Researcher: What is the target, and where is the site?

Modeller: It is a lipocalin family protein from Sphingobacteriaceae. The site lies mostly on strands and mixes hydrophobic side chains with polar and charged ones.

Researcher: Here is the target sequence: MASQKPIKMSRLVGLWFSAGLIIWCTAFRADPEFNAVQWSQTWLSRCFDPFSDNIKLKKWELSISNEGFFRLRKYFPNGKQEYFSFYLKRFDDMNYIGTTEAGTILLKTKNQDIIVQTYNDPKGNIDSMTNILPLPVKNIEPEQLDSLQHTLASLKQGYN

And the starting minibinder: DPDEKKLQALIKILELYAKQNGIPEYVVEQLVKILKEAHEDGEDIEEELIRLLKFIEKLKEENQ

Backbone model:
Amino acid sequence: MASQKPIKMSRLVGLWFSAGLIIWCTAFRADPEFNAVQWSQTWLSRCFDPFSDNIKLKKWELSISNEGFFRLRKYFPNGKQEYFSFYLKRFDDMNYIGTTEAGTILLKTKNQDIIVQTYNDPKGNIDSMTNILPLPVKNIEPEQLDSLQHTLASLKQGYN
Amino acid sequence: DPDEKKLQALIKILELYAKQNGIPEYVVEQLVKILKEAHEDGEDIEEELIRLLKFIEKLKEENQ
Repeated sequence: MASQKPIKMSRLVGLWFSAGLIIWCTAFRADPEFNAVQWSQTWLSRCFDPFSDNIKLKKWELSISNEGFFRLRKYFPNGKQEYFSFYLKRFDDMNYIGTTEAGTILLKTKNQDIIVQTYNDPKGNIDSMTNILPLPVKNIEPEQLDSLQHTLASLKQGYN
Repeated sequence: DPDEKKLQALIKILELYAKQNGIPEYVVEQLVKILKEAHEDGEDIEEELIRLLKFIEKLKEENQ
């Protein structure tokens, strides 16, 4: 009914619908870094598995700022906190070890660029640097892993 | 704002100490960001600063 003579309206609707379809059908389009940051943060947060570290986490937070500051905060039941931080401009490569049901994403930097800090550790707080950040994840599709790798590489390039 | 003025002073101390000890700029940027986020989280930024200064000493020793 509305498709033809609502031509003034159906053109607007059709144009909007067509534009939406084109964006959807060209599923992998490089959007501005806002979308890439938000997508990476959202996807990693959804897939993160808080049960893979011998101890169930009480809470965790994963964030990526607009400037590309990646931070993972782990909160343990005993009150210990463990933070991992680095700028994505220092990202080097990503590997995955696991199955589609469970595994570990290894985020890597070429140098010791990842700062590890602990808080409220009964054995004393630690400040150190590493070049590999293991992210336990679950329910991973290979296509999404590939998308994450390309997105992080693109973000690195855009920040440099 | 007294809290913001305090934060900026502590950032300056951190930057000067890190640069005096030969810490690469990309590390200094991270340390400053960490201090800023501690402030945003309502943490004791003076304690965090002292902790980061000690970390800089550790990094200097490891780069021998």

Modeller: All structures and outcomes here come from comparing computed predictions, not from measurements. The starting design has no reliable placement on the target. It is the incumbent until a variant beats it, and every swap is made on the incumbent binder.

Researcher: Would R51Q, in helix 3, make the binder better?

Modeller: Probably not; it looks worse, so R51 stays. Glutamine removes a positive charge, but neither design docks convincingly, so contacts cannot explain the drop.

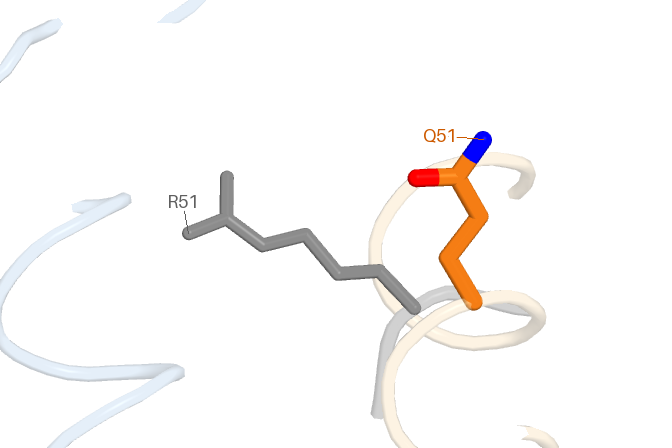
R51Q, with the old binder laid onto the new pose: the old side chain is gray, the new orange, and target residues, blue in close-ups, are too distant to draw. In every panel, a dashed line is a polar contact in that particular model; only those that persist from model to model count as bonds in the text.

Researcher: If we swap in E37V, in helix 2, does the binder hold on any differently?

Modeller: Not really; the prediction is about the same. Trading an acid for a small hydrophobic group leaves the placement uncertain, and E37 stays.

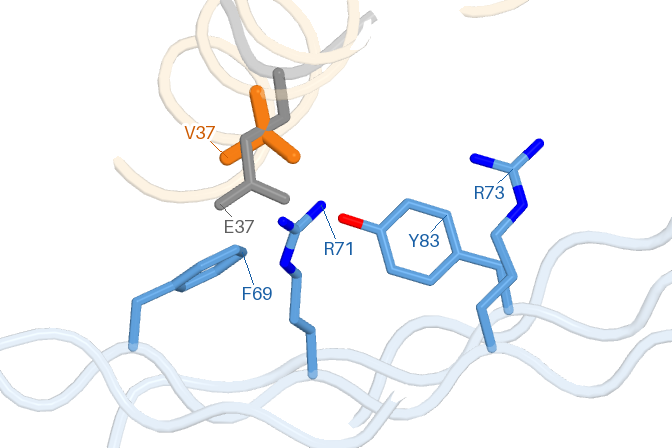
E37V with target F69, R71, R73 and Y83.

Researcher: Suppose we introduce Q30V, also in helix 2. What happens to binding?

Modeller: Predicted binding increases, and this becomes the incumbent. The binder now docks confidently, with V30 against target S85, Y87 and I115. That largely hydrophobic patch probably suits valine better than polar glutamine.

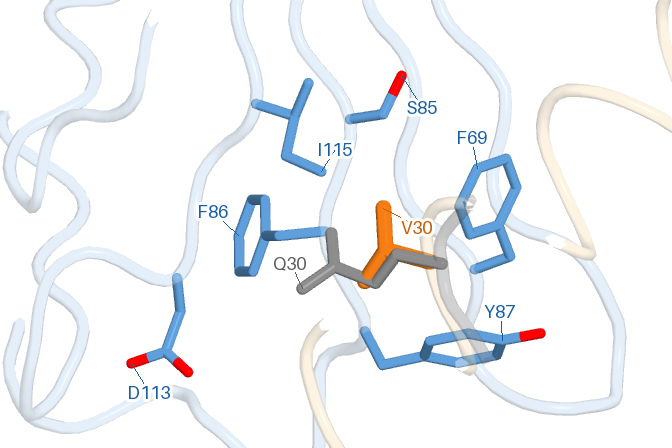
Q30V with target residues including S85, Y87 and I115.

Researcher: Would D41E, late in helix 2, improve it?

Modeller: Probably not; it looks unchanged. Either acid forms a salt bridge with target R73, while binder R51 loses a hydrogen bond to the backbone of target I126. D41 stays.

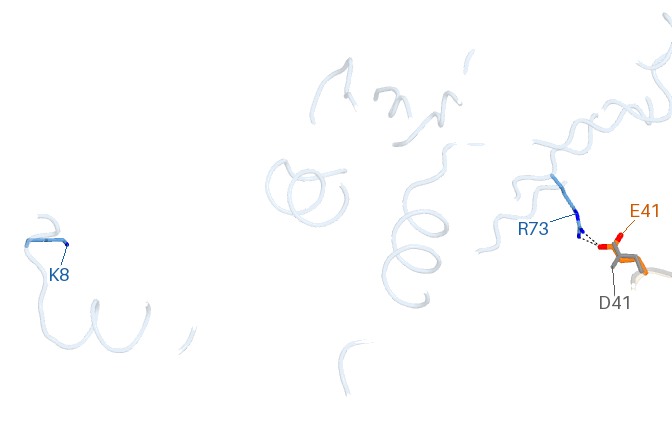
D41E with target K8 and R73.

Researcher: Does I34S, in helix 2, change the hold?

Modeller: Yes, the modelled hold weakens. I34 rests against target S85, I115 and Q117; with serine, the docking becomes uncertain. Losing hydrophobic bulk is the likely cause, and I34 stays.

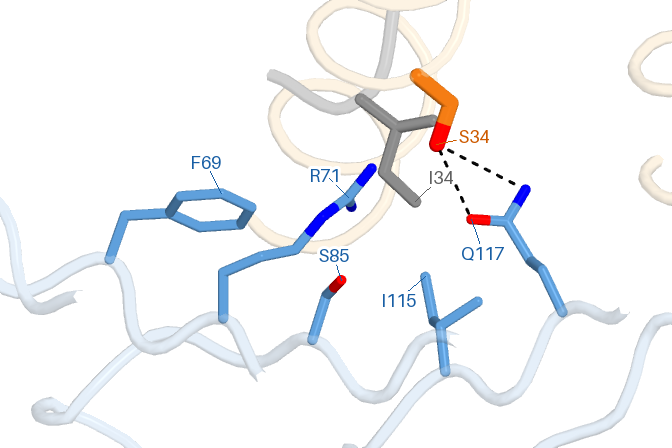
I34S with target residues including S85, I115 and Q117.

Researcher: What happens with E37H plus F55Y, in helix 3?

Modeller: Predicted binding falls sharply. E37 touches target F69 and pairs with target R71 and R73, while F55 lies against target I115, D127, S128 and M129. The variant has no dependable placement, and neither swap can be blamed alone. Both are dropped.

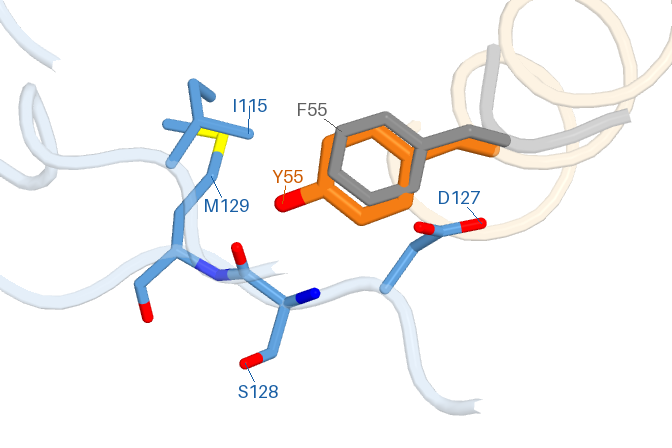
F55Y with target I115, D127, S128 and M129.

Researcher: Would L31I, in helix 2, make it better?

Modeller: Probably not; it looks unchanged. Both isomers touch target I115, which seems indifferent to their branching. L31 stays.

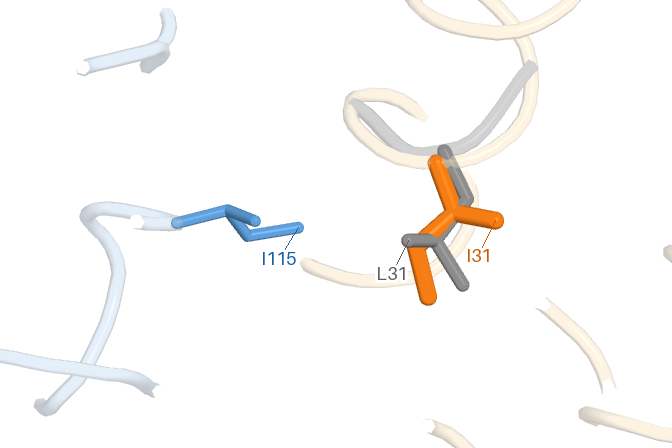
L31I with target I115.

Researcher: If we swap in V30I with L52H, in helix 3, is the hold different?

Modeller: Yes, it is predicted to hold far better, and both carry forward. Position 30 keeps target Y87 and I115 and trades target S85 for F69. H52, like the leucine, only grazes target Q117. Binder Y26 gains packing against target Y87 and K89, plus a hydrogen bond to that tyrosine's backbone, while binder V27 and I34 lose some packing. This variant cannot tell us which swap deserves the credit.

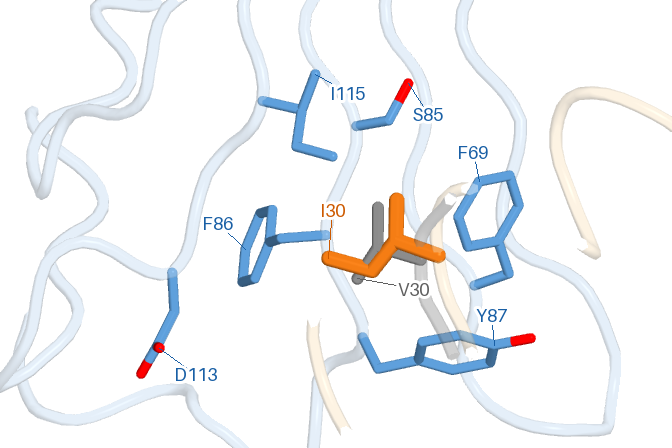
V30I with target residues including F69, Y87 and I115.

Researcher: What does Y26R, in helix 2, do to binding?

Modeller: Predicted binding drops steeply, so Y26 stays. Tyrosine hydrogen-bonds to the backbones of target Y87 and D113 and nestles among those residues and target K89 and R90. Arginine replaces this with a salt bridge to target D113, and the binder shifts. The charge pair apparently cannot substitute for the ring's fit.

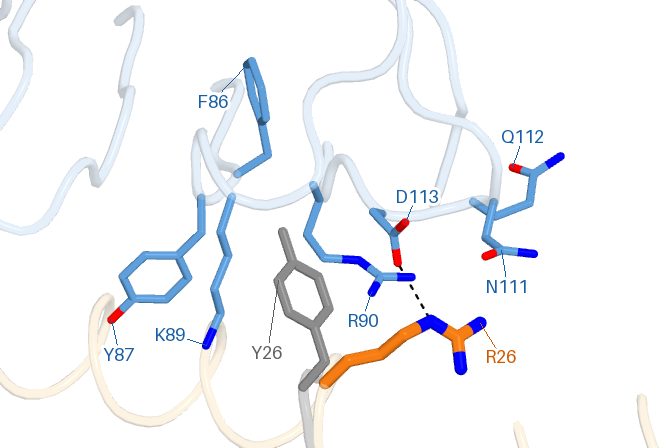
Y26R with target residues including Y87, K89, R90 and D113.

Researcher: Would V27T and E37F, both in helix 2, improve the binder?

Modeller: Probably, yes; this is the new incumbent. Position 27 only brushes target M129 either way. F37 gives up glutamate's bridges to target R71 and R73 and lies against target F69 and R71. Binder D41 switches from target R73 to R71, and binder I34 from target R71 to I115. The ring may cover this surface better, though its effect is not isolated.

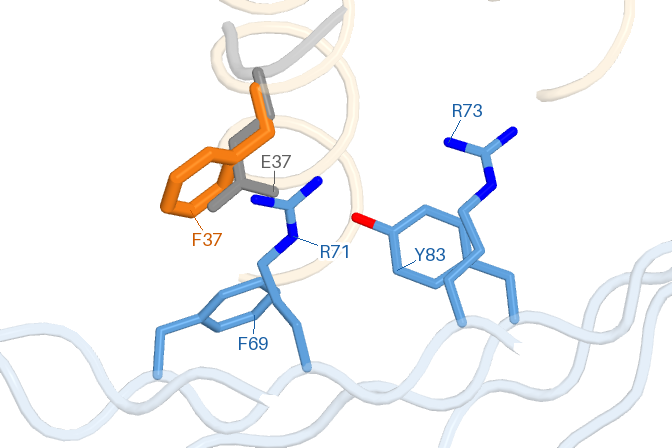
E37F with target F69, R71, R73 and Y83.

Researcher: Does E43D, in the loop between helices 2 and 3, alter the hold?

Modeller: Yes, it is expected to loosen, so E43 stays. Both acids bridge to target R73. The shorter one may reach less comfortably, but the contacts show no difference.

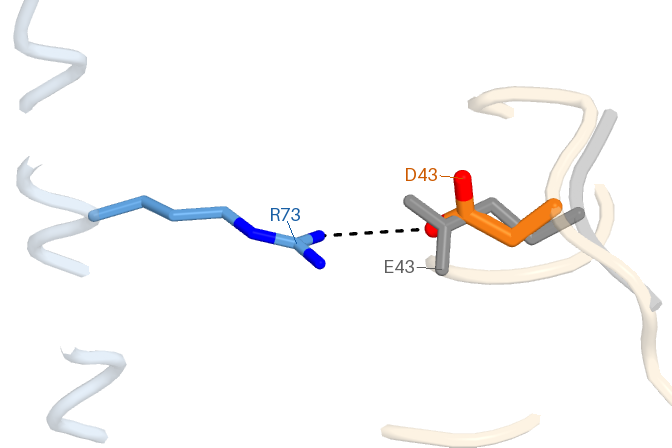
E43D with target R73.

Researcher: Suppose we introduce E29L and F37I along helix 2. What happens?

Modeller: Computed binding decreases greatly, and neither is kept. L29 retains contact with target Y87 but loses glutamate's salt bridge to target K89. I37 keeps target F69 but loses target R71, and binder D41 returns to target R73. Either swap could be responsible.

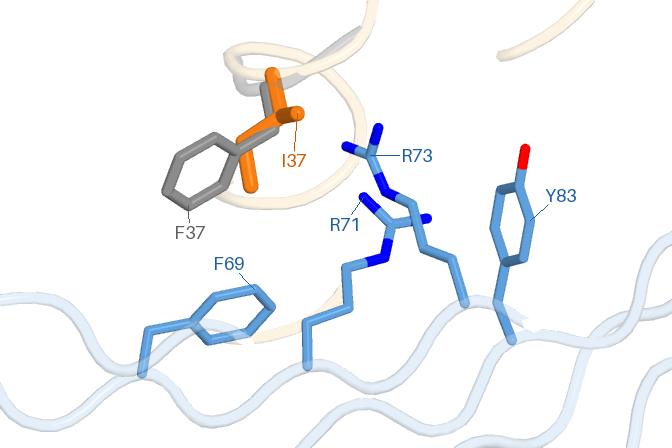
F37I with target F69, R71, R73 and Y83.

Researcher: Would Y26S make the binder better?

Modeller: Probably not; it looks far worse. Serine merely skims target D113, losing tyrosine's packing and backbone hydrogen bonds. A hydroxyl seems to need the ring's reach here, and Y26 stays.

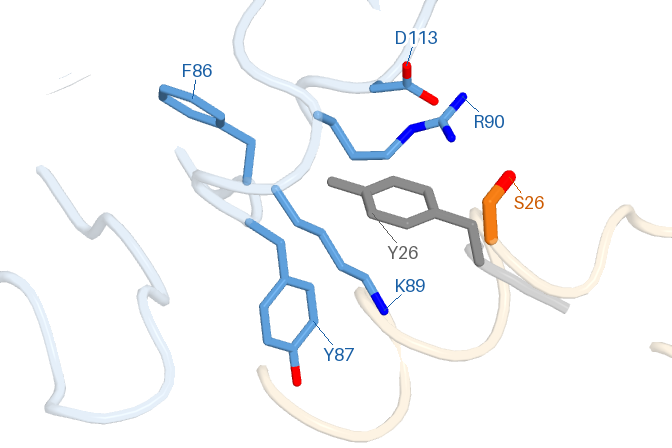
Y26S with target residues including Y87, K89, R90 and D113.

Researcher: With E29D and E43Y, does it hold on differently?

Modeller: Yes, the predicted hold is much weaker, so both are discarded. D29 loses the bridge to target K89 and scarcely reaches target Y87. Y43 leans on target R73 where glutamate paired with its charge. The lost salt bridges plausibly matter, in unknown proportions.

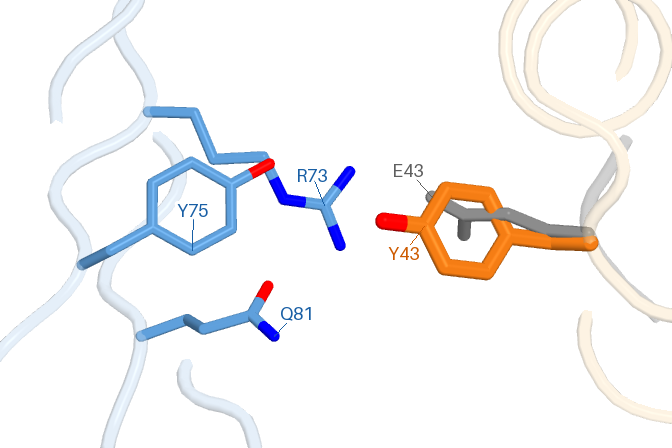
E43Y with target R73, Y75 and Q81.

Researcher: What happens with F55Y alone?

Modeller: Predicted binding decreases, and F55 stays. Both rings touch target D127 and S128, but tyrosine trades target M129 for I115. The added hydroxyl may nudge the ring into a poorer fit.

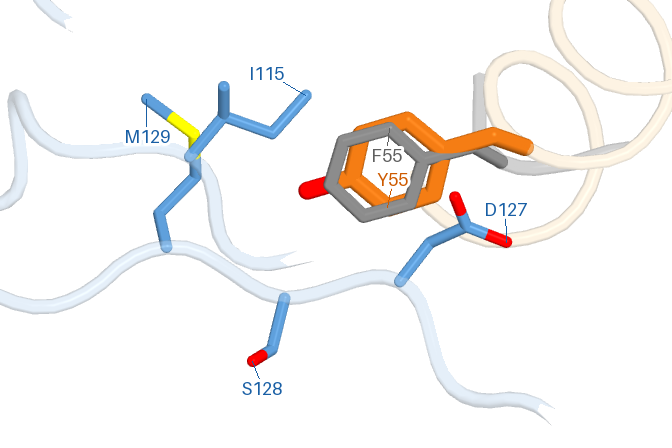
F55Y with target I115, D127, S128 and M129.

Researcher: Would E43S plus E48Y, in helix 3, be an improvement?

Modeller: Probably not; it looks unchanged, so the incumbent stands. S43 loses the bridge to target R73. Y48 hydrogen-bonds to that arginine and rests on target Y119, formerly E48's hydrogen-bond partner. Binder D41 also loses its bridge to target R71. Gains and losses may cancel.

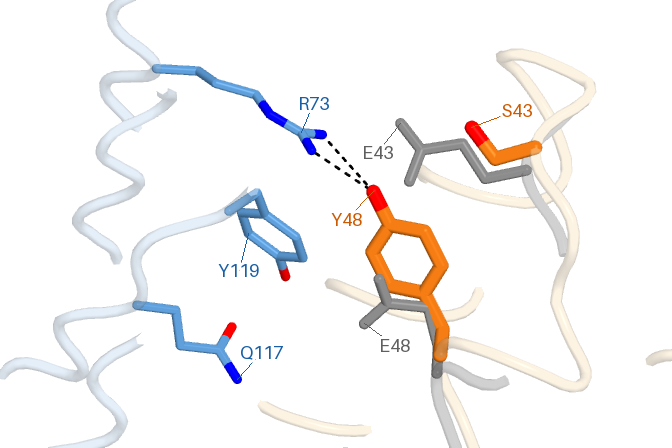
E48Y and E43S with target R73, Q117 and Y119.

Researcher: If we swap in F55W, does the hold change?

Modeller: Yes, the modelled hold weakens, and F55 stays. Tryptophan keeps phenylalanine's partners and adds target I115, but binder R51 loses its packing against target D127, and binder K58 its hydrogen bond to that residue's backbone. The larger ring may displace its neighbours.

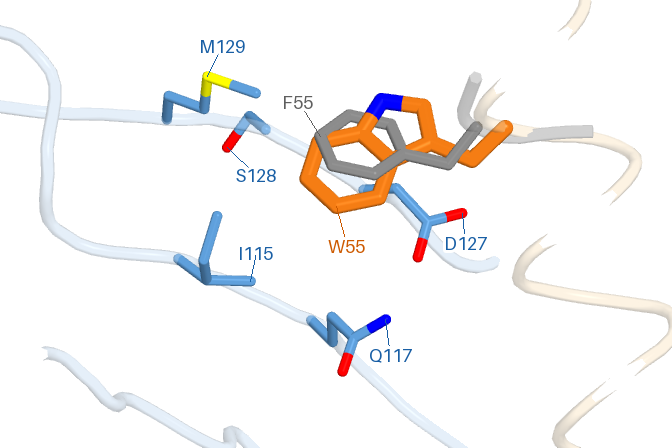
F55W with target residues including I115, D127 and M129.

Researcher: What happens to binding with I30V?

Modeller: Predicted binding increases, giving a new incumbent. Valine keeps target F69, Y87 and I115 and exchanges target F86 for S85. Binder I34 gains target S85 and Q117, and binder L59 reaches target M129, so the smaller residue may let the helices settle. This suggests that L52H drove the earlier joint gain, though its contacts don't explain how, and other positions have changed since.

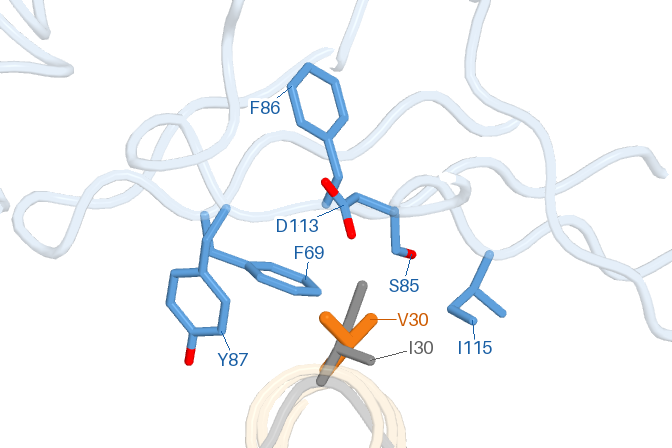
I30V with target residues including F69, S85, Y87 and I115.

Researcher: Would Y26R improve this incumbent?

Modeller: Probably not; it looks far worse, and Y26 stays. Arginine touches target R90 and N111 and bridges to target D113, but loses tyrosine's backbone hydrogen bonds and its packing against target Y87 and K89. Nearby positive charges may also disfavor it.

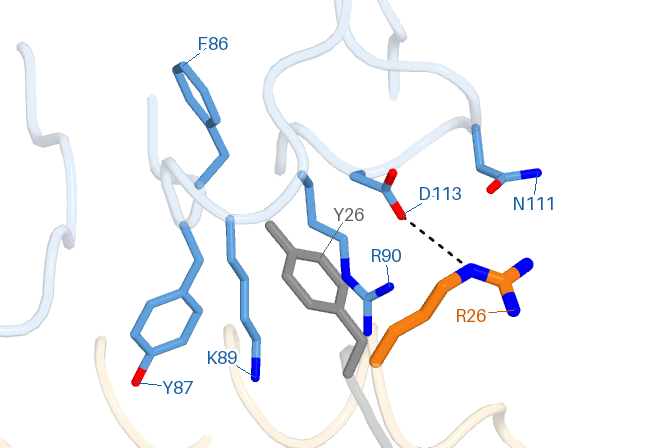
Y26R with target residues including Y87, R90, N111 and D113.

Researcher: Which design is best overall?

Modeller: The one carrying V27T, Q30V, E37F and L52H. It is predicted to be far better than the start, with a confidently modelled interface.

Its sequence is: DPDEKKLQALIKILELYAKQNGIPEYTVEVLVKILKFAHEDGEDIEEELIRHLKFIEKLKEENQ

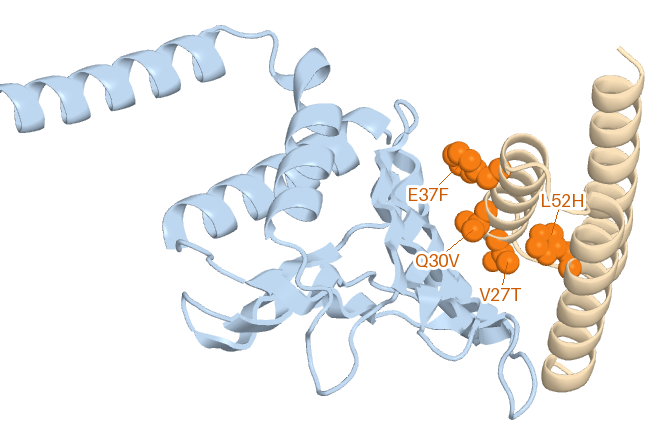
The final complex, with the target pale blue, the binder pale orange and side chains that differ from the start as orange spheres.

Researcher: What does this target want from a binder?

Modeller: Along binder helix 2, the predictions favor tyrosine at 26, reaching the backbones of target Y87 and D113, and hydrophobic V30 and I34 over target S85 and I115. Phenylalanine at 37 appears to suit target F69 and R71, although it arrives together with T27.

On helix 3, they favor phenylalanine at 55 against target D127, S128 and M129, with room for binder R51 and K58 to engage target D127. Binder H52 seems worth keeping despite its minimal contact.

Acids face the target's basic residues: binder E29 pairs with target K89, binder D41 with target R71, and binder E43 with target R73, though that last pair appears dispensable alongside binder Y48.

The predictions disfavor arginine or serine at 26, glutamine at 30, serine at 34, a shorter acid at 43 and larger rings at 55. At 30 and 55 especially, they favor a side chain that fits over one that adds bulk.